Client: The target is a bacterial phage-associated protein: MENGQRNKRFPLEKRIFYLEHSGRYLMICALSDYSQNKHTVVMANFIYPDEKTDWRNLDDLFNELVLEELQASFMDWYPTVEEAINRHLEDFS

The starting binder is a nanobody: QVQLVESGGGLVQAGGSLRLSCAASGSLFSSLDMGWYRQAPGKQRELVAAITGGGRTDYADSVKGRFTLSRDNAKNTVYLQMNSLKPEDTAVYYCNVGRFRNYWGQGTQVTVSS

Modelled complex:
Amino acid sequence: MENGQRNKRFPLEKRIFYLEHSGRYLMICALSDYSQNKHTVVMANFIYPDEKTDWRNLDDLFNELVLEELQASFMDWYPTVEEAINRHLEDFS
Amino acid sequence: QVQLVESGGGLVQAGGSLRLSCAASGSLFSSLDMGWYRQAPGKQRELVAAITGGGRTDYADSVKGRFTLSRDNAKNTVYLQMNSLKPEDTAVYYCNVGRFRNYWGQGTQVTVSS
Repeated sequence: MENGQRNKRFPLEKRIFYLEHSGRYLMICALSDYSQNKHTVVMANFIYPDEKTDWRNLDDLFNELVLEELQASFMDWYPTVEEAINRHLEDFS
Repeated sequence: QVQLVESGGGLVQAGGSLRLSCAASGSLFSSLDMGWYRQAPGKQRELVAAITGGGRTDYADSVKGRFTLSRDNAKNTVYLQMNSLKPEDTAVYYCNVGRFRNYWGQGTQVTVSS
């Protein structure tokens, strides 16, 4: 598949998505593993444009959670990042 | 690993009050949203109240004016003060941080009798 070939050299990818709703954003932090064609949502947090966000702390936690998953798998993985996001939204909507 | 400790549930008569506590381990969680969710038998889990790292709060319409959420970032703890309790508030209450799917603990039972 094109994604598998495109990411053969770099199989792991951290991805950030923003979902806008009612003047705020849900920041969705995901991990894609192209070597196994699987994807997961690692964490999510609301971002309010009129509040200060501690971006460094959020990035540090994102990285820490990714390392924990790689050392001892504990997250739920899905065949597409869209499915991972949809299942996350169903659990927290 | 993230650990959450929920406490403060119990049996109370309608019109009464309870205070729930949720302590999260780890200093990295001081910037994350923390929130309370509840689930009654046969119903989907629903958001009750959430608070940002900066202290901004959101409440479900059904609890506005009755419940107050506060945060002690030095202790990574949130408190849910529940006043004017109604039988429909009966549920297991769960604390969650950062909306992590795998960090749902046992919860704390709140039962409001008429």

With each chain numbered sequentially, how does it sit?

Consultant: All structures and outcomes here are computed, not measured. Binder CDR3 pairs its backbone with target strand residue Ala44 and reaches target Met43, Leu65, Phe74 and Phe92. CDR1 meets the target helix bearing Asn57 and Leu61, while CDR2 forms salt bridges with target Asp50 and Glu51.

Client: Binder Leu32 touches target Leu61, Gly98 pairs with target Ala44, and Arg99 lies against target Ala44, Phe46 and Phe92. What is predicted for binding with Leu32Ala, Gly98Ala and Arg99Met?

Consultant: Improvement. This variant becomes the running best. Ala32 only grazes the target, Ala98 keeps the backbone pairing and adds target Met43, and Met99 adds target Leu26. Nonpolar side chains plausibly suit this hydrophobic patch, though the mutations share the credit.

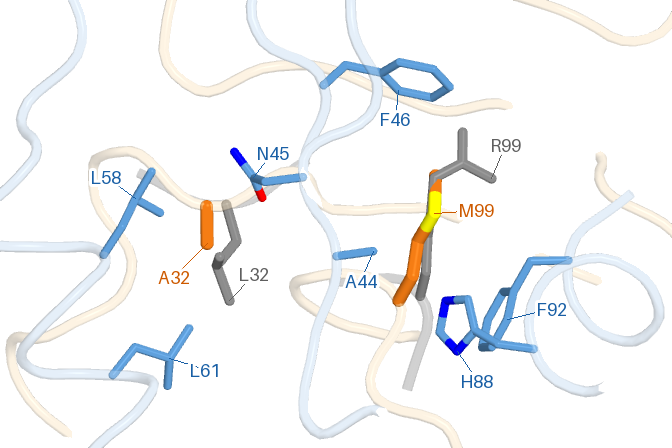
Arg99Met and Leu32Ala near target Phe46, Leu61 and Phe92, with old side chains gray, new ones orange and target residues blue. Here and below, any dashes link polar atoms that lie close in one sampled model; some don't hold up in repeat predictions, and the text doesn't count them.

Client: Binder Asp33 hydrogen-bonds to target Asn45 and Phe46, and Arg56 makes the CDR2 salt bridges. What is the net effect of Ala32Leu, Asp33Pro and Arg56Lys?

Consultant: A predicted loss in binding. Leu32 regains target Leu61, but Pro33 loses the hydrogen bonds and Lys56 bridges only to target Asp50. The thinner polar network probably costs binding.

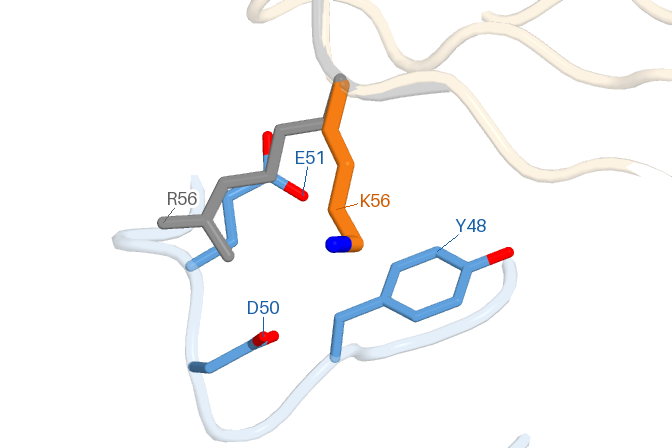
Arg56Lys near target Tyr48, Asp50 and Glu51, with the old binder overlaid on the new pose.

Client: Binder Ser31 hydrogen-bonds to target Asn45, Asp54 and Asn57. Would you expect Ser31Asn, with neighbouring Ala32Glu, to help?

Consultant: No, it should hinder predicted engagement. Glu32 bonds to target Asn57, but Asn31 loses serine's hydrogen bonds. Larger residues may keep this loop from settling closely.

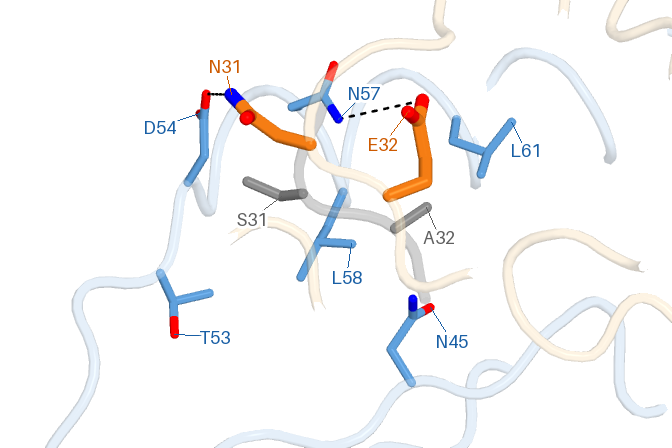
Ser31Asn and Ala32Glu near target Asn45, Asp54 and Asn57.

Client: Binder Leu28 rests on target Asp60, Leu61 and Glu64, Ala32 makes glancing contacts, and Tyr103 has no stable partner. Should Leu28Gly with Ala32Gly and Tyr103Phe be avoided?

Consultant: Yes, modelled binding drops. Both glycines merely brush the target, and Phe103 remains unengaged. Losing leucine's packing and loosening the loop are likely causes.

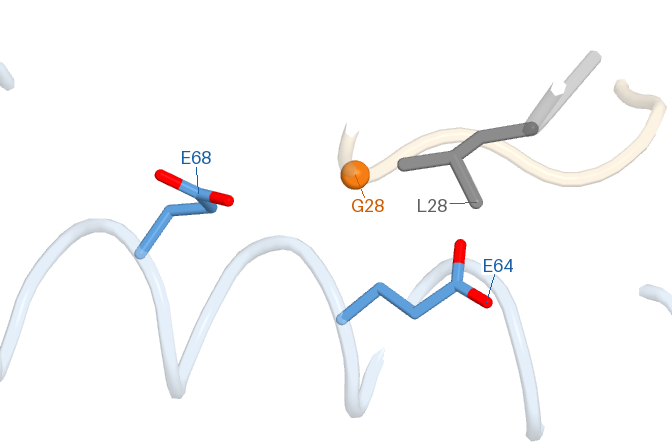
Leu28Gly near target Glu64 and Glu68, with the old binder overlaid on the new pose.

Client: Binder Ser30 and Ser31 both bond through their backbones to target Asn57. What is your prediction for Ser30Leu with Ser31Thr?

Consultant: Decline. Leu30 disengages, while Thr31 bonds to target Asn57 but loses serine's backbone bonds. The serines seem to fit more closely.

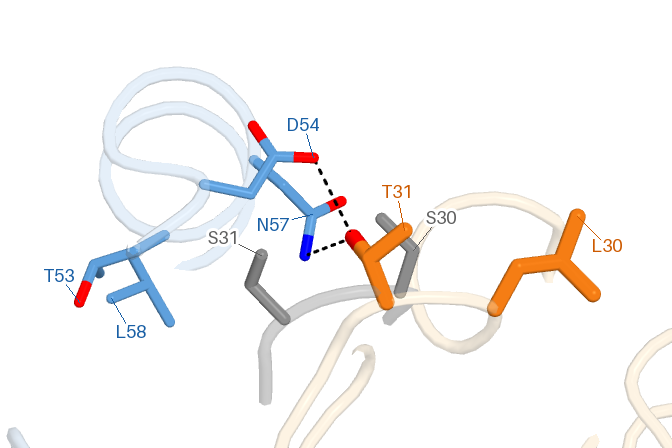
Ser31Thr and Ser30Leu near target Asp54 and Asn57.

Client: Binder Ala32, Asp33 and Ala98 meet the target strand from Met43 to Phe46. What is the net effect of Ala32Val, Asp33Ala and Ala98Val?

Consultant: A large predicted loss in binding. The variant cannot be placed reliably, so its contacts are unknown. Branched valines might crowd the strand just as aspartate's side-chain bonds disappear.

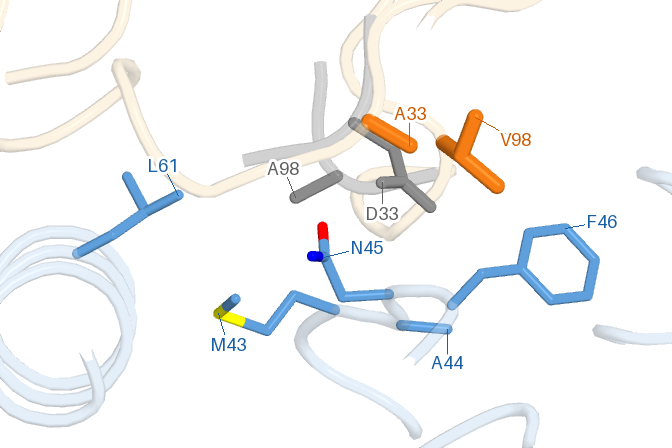
Ala98Val and Asp33Ala overlaid on the earlier pose, near target Met43, Ala44, Asn45 and Phe46.

Client: Binder Ser27 skims target Asn57, and Asn102 touches target Phe74. Would you expect Ser27Thr with Asn102Lys to help?

Consultant: No, predicted engagement is about the same, so the running best stays. Lys102 gains a salt bridge to target Asp76, and Thr27 skims target Glu64. Lost contacts elsewhere, including binder Leu28 against target Asp60, may offset the gain.

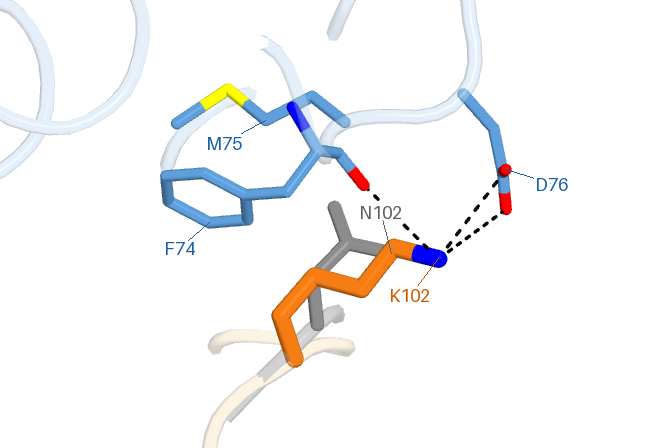
Asn102Lys near target Phe74, Met75 and Asp76.

Client: Binder Arg101 forms salt bridges with target Asp76 and Asp91, Asn96 touches target Phe92, and Ser31 bonds to target Asn57. Should Ser31Asn with Asn96Leu and Arg101His be avoided?

Consultant: Yes, computed binding drops. Leu96 keeps target Phe92, but His101 loses both bridges and Asn31 loses serine's backbone bonds. Either loss could be responsible.

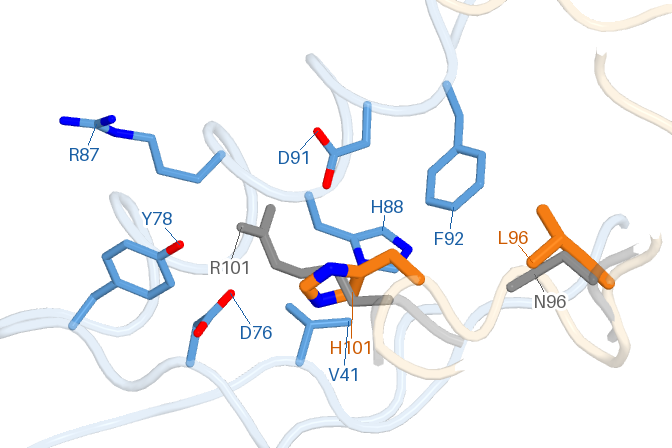
Arg101His and Asn96Leu near target Asp76, Asp91 and Phe92.

Client: Binder Phe29 hardly reaches target Asn57, while Arg101 also bonds to target Tyr78. What is predicted for Phe29Asn with Arg101Ile?

Consultant: Decline. Asn29 settles against target Asn57 and Ile101 against target Leu65, which probably cannot replace arginine's charge pairing.

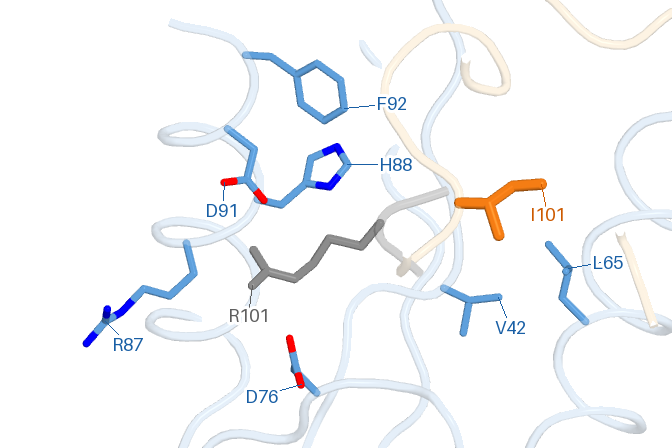
Arg101Ile near target Leu65, Asp76 and Asp91.

Client: Binder Phe100 contacts target Leu65, Phe74 and Met75, and Asn102 also touches that phenylalanine on the target. What is the net effect of Phe100Leu with Asn102Trp?

Consultant: A predicted gain in binding, and both mutations join the running best. Leu100 sits against target Met43 and Leu65, while Trp102 covers target Phe74, Met75 and His88. Together they appear to fill this largely nonpolar surface better.

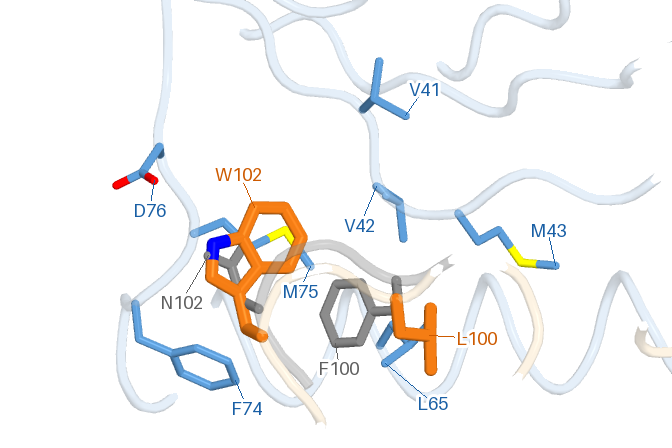
Asn102Trp and Phe100Leu near target Met43, Leu65, Phe74 and Met75.

Client: Binder Ala32 grazes target Leu58, and Ala98 contacts target Met43 and Ala44. Would you expect the reversions Ala32Leu and Ala98Gly to help?

Consultant: No, they are expected to hinder engagement. Leu32 reaches target Leu61, but Gly98 loses both packing and backbone pairing. This suggests the alanine pair contributes beyond any effect of binder Met99.

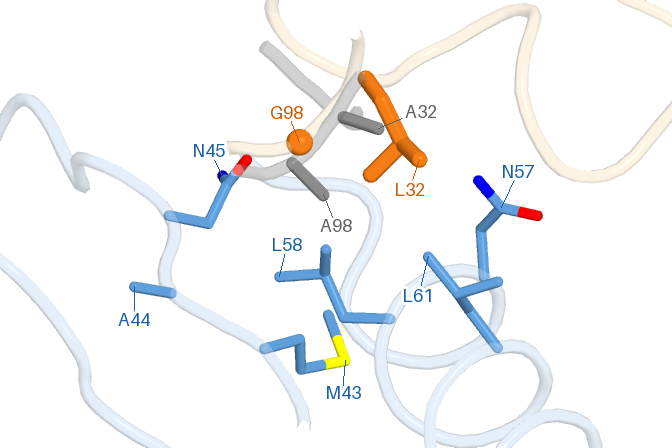
Ala32Leu and Ala98Gly near target Met43, Ala44 and Leu61.

Client: Binder Leu28 leans on target Leu61, and Ala32 lightly touches target Asn45, Asn57 and Leu58. Should Leu28Ser with Ala32Gly be avoided?

Consultant: Yes, predicted binding drops. Both replacements make only faint contact. Position 28 probably needs bulk to cover the helix, and glycine may add unhelpful flexibility.

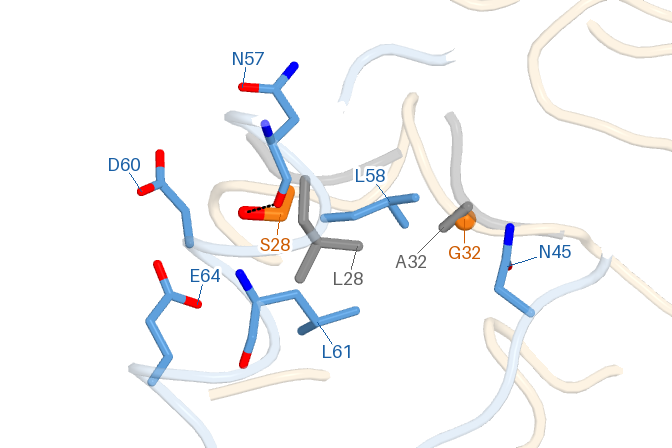
Leu28Ser and Ala32Gly near target Leu58, Leu61 and Glu64.

Client: Binder Leu100 touches target Met43, Trp102 reaches target His88, and Ala32 skims target Leu58. Briefly, what is predicted for Ala32Leu, Leu100Phe and Trp102Phe?

Consultant: Steep decline. Leu32 presses against target Leu58 and Leu61. Both phenylalanines converge on target Phe74 and Met75, giving up target Met43 and His88. Narrower CDR3 coverage and a crowded CDR1 may compound each other.

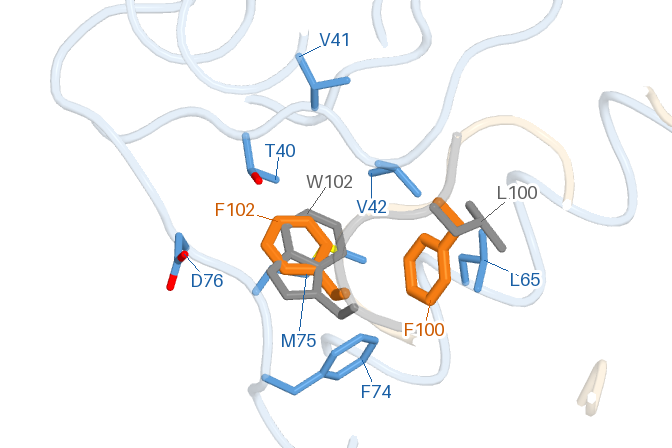
Trp102Phe and Leu100Phe near target Leu65, Phe74 and Met75.

Client: Binder Asn96 and Met99 both touch target Phe92, while Ala32 lies near target Asn57. What is the net effect of Ala32Met, Asn96Tyr and Met99Leu?

Consultant: A large loss in modelled binding. Tyr96 and Leu99 retain target Phe92, and Met32 contacts the helix. However, binder Ser31, Ala98 and Arg101 each lose an interaction, so added bulk may unsettle the fit. The contacts do not fully explain the size of the drop.

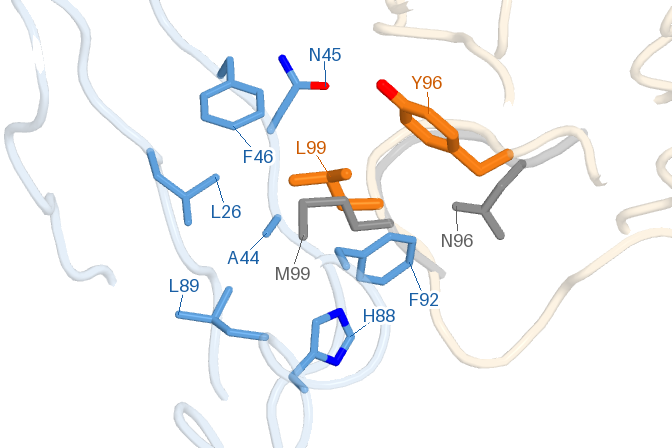
Met99Leu and Asn96Tyr near target Ala44, Phe46 and Phe92.

Client: Binder Ser27 brushes target Asn57, which also bonds to binder Ser31's backbone. Would you expect Ser27Pro with Ser31Thr to help?

Consultant: No, predicted engagement suffers. Pro27 brushes target Glu64, and Thr31 bonds to target Asn45, Asp54 and Asn57. These richer contacts leave the decline unexplained.

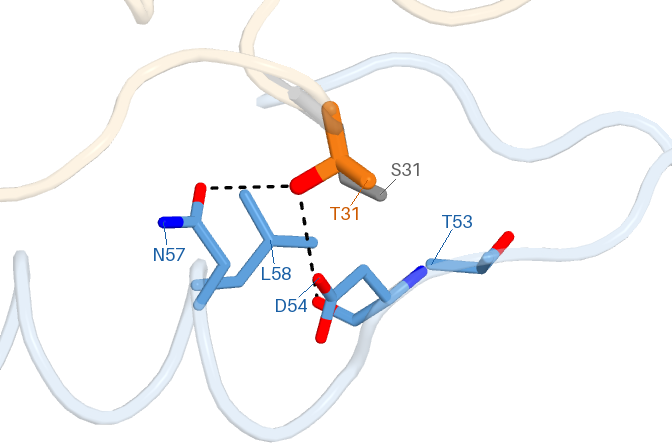
Ser31Thr near target Asp54 and Asn57.

Client: Binder Ser30 just reaches target Asn57, beside Ser31's backbone bond. Should Ser30Asn with Ser31Lys be avoided?

Consultant: Yes, computed binding drops. Lys31 gains a salt bridge to target Asp54 but loses the backbone bond, and Asn30 has no lasting contact. Close fit may matter more here than charge.

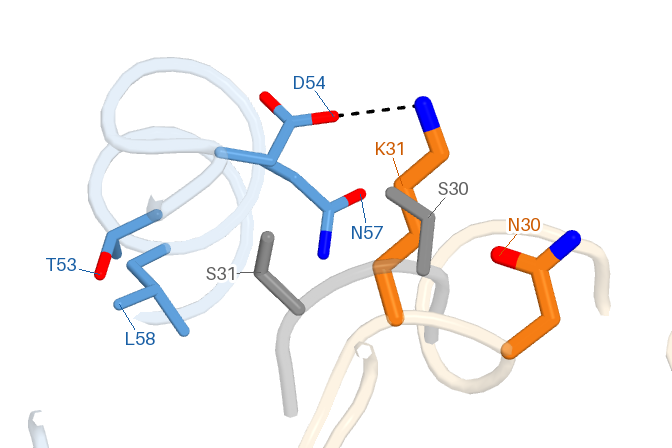
Ser31Lys and Ser30Asn near target Asp54 and Asn57.

Client: Binder Leu28 touches target Leu61, while Phe29 has no consistent partner. What is your prediction for Leu28Tyr with Phe29Leu?

Consultant: Improvement. Both enter the running best. Tyr28 spans target Asp60, Leu61 and Glu64, Leu29 also meets target Leu61, and binder Ser30 gains a hydrogen bond to target Asn57. Broader coverage of the helix is the likely benefit.

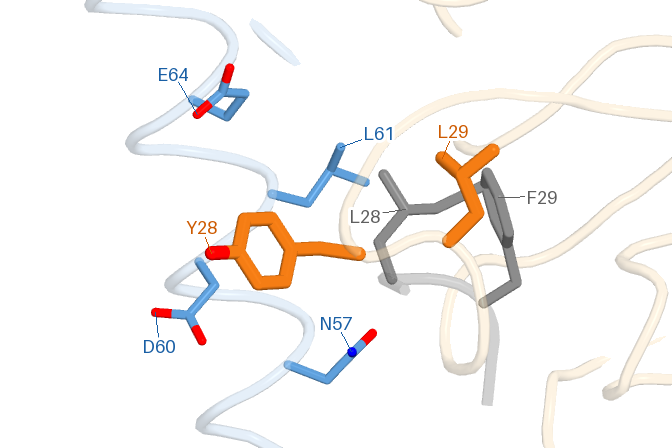
Leu28Tyr and Phe29Leu near target Asp60, Leu61 and Glu64.

Client: Binder Tyr28 covers that helix, Ser31 bonds to target Asn45 and Asn57, and Arg101 retains its salt bridges. What is the net effect of Tyr28Asp, Ser31Gly and Arg101Tyr?

Consultant: A predicted loss in binding. Asp28 trades packing for bonds to target Asn57, Gly31 keeps only its bond to that residue, and Tyr101 trades salt bridges for hydrogen bonds to target Thr40 and Asp76. The new bonds apparently fail to compensate.

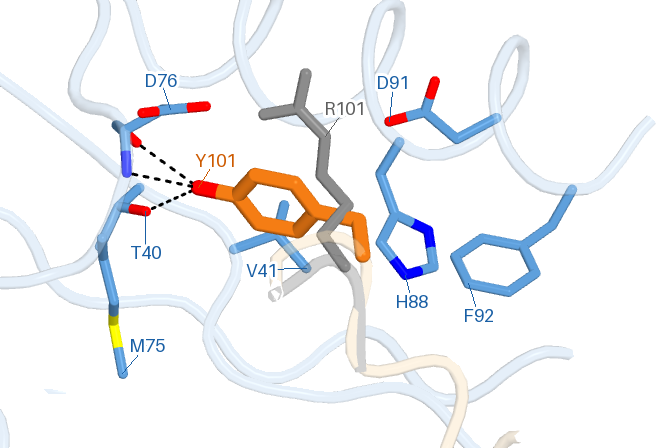
Arg101Tyr near target Thr40, Asp76 and Asp91.

Client: Which design is best overall?

Consultant: The one carrying Leu28Tyr, Phe29Leu, Leu32Ala, Gly98Ala, Arg99Met, Phe100Leu and Asn102Trp. It is predicted to bind far better than the start, with a confidently modelled interface: QVQLVESGGGLVQAGGSLRLSCAASGSYLSSADMGWYRQAPGKQRELVAAITGGGRTDYADSVKGRFTLSRDNAKNTVYLQMNSLKPEDTAVYYCNVAMLRWYWGQGTQVTVSS

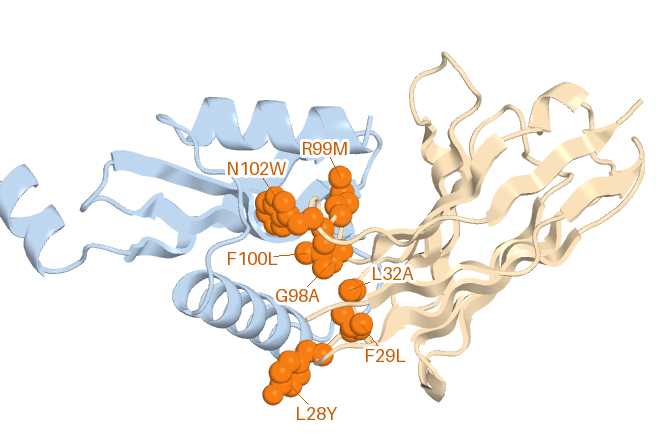
The final complex, with the target pale blue, the binder pale orange and side chains changed from the start as orange spheres.

Client: What does this target want from a binder?

Consultant: The predictions favor a mostly hydrophobic CDR3: small Ala98 against the target strand, Met99 on target Phe92, Leu100 on target Met43 and Leu65, and broad Trp102 over target Phe74, Met75 and His88. In CDR1, they favor Tyr28 and Leu29 covering target Leu61, followed by compact Ser30, Ser31 and Ala32. The favored polar anchors are binder Asp33 at target Asn45 and Phe46, Arg56 at target Asp50 and Glu51, and Arg101 at target Asp76 and Asp91.

They disfavor shrinking binder position 28, enlarging 31 or 32, putting glycine at either, and replacing those anchors. Every variant combines mutations, so each single-position preference remains an inference.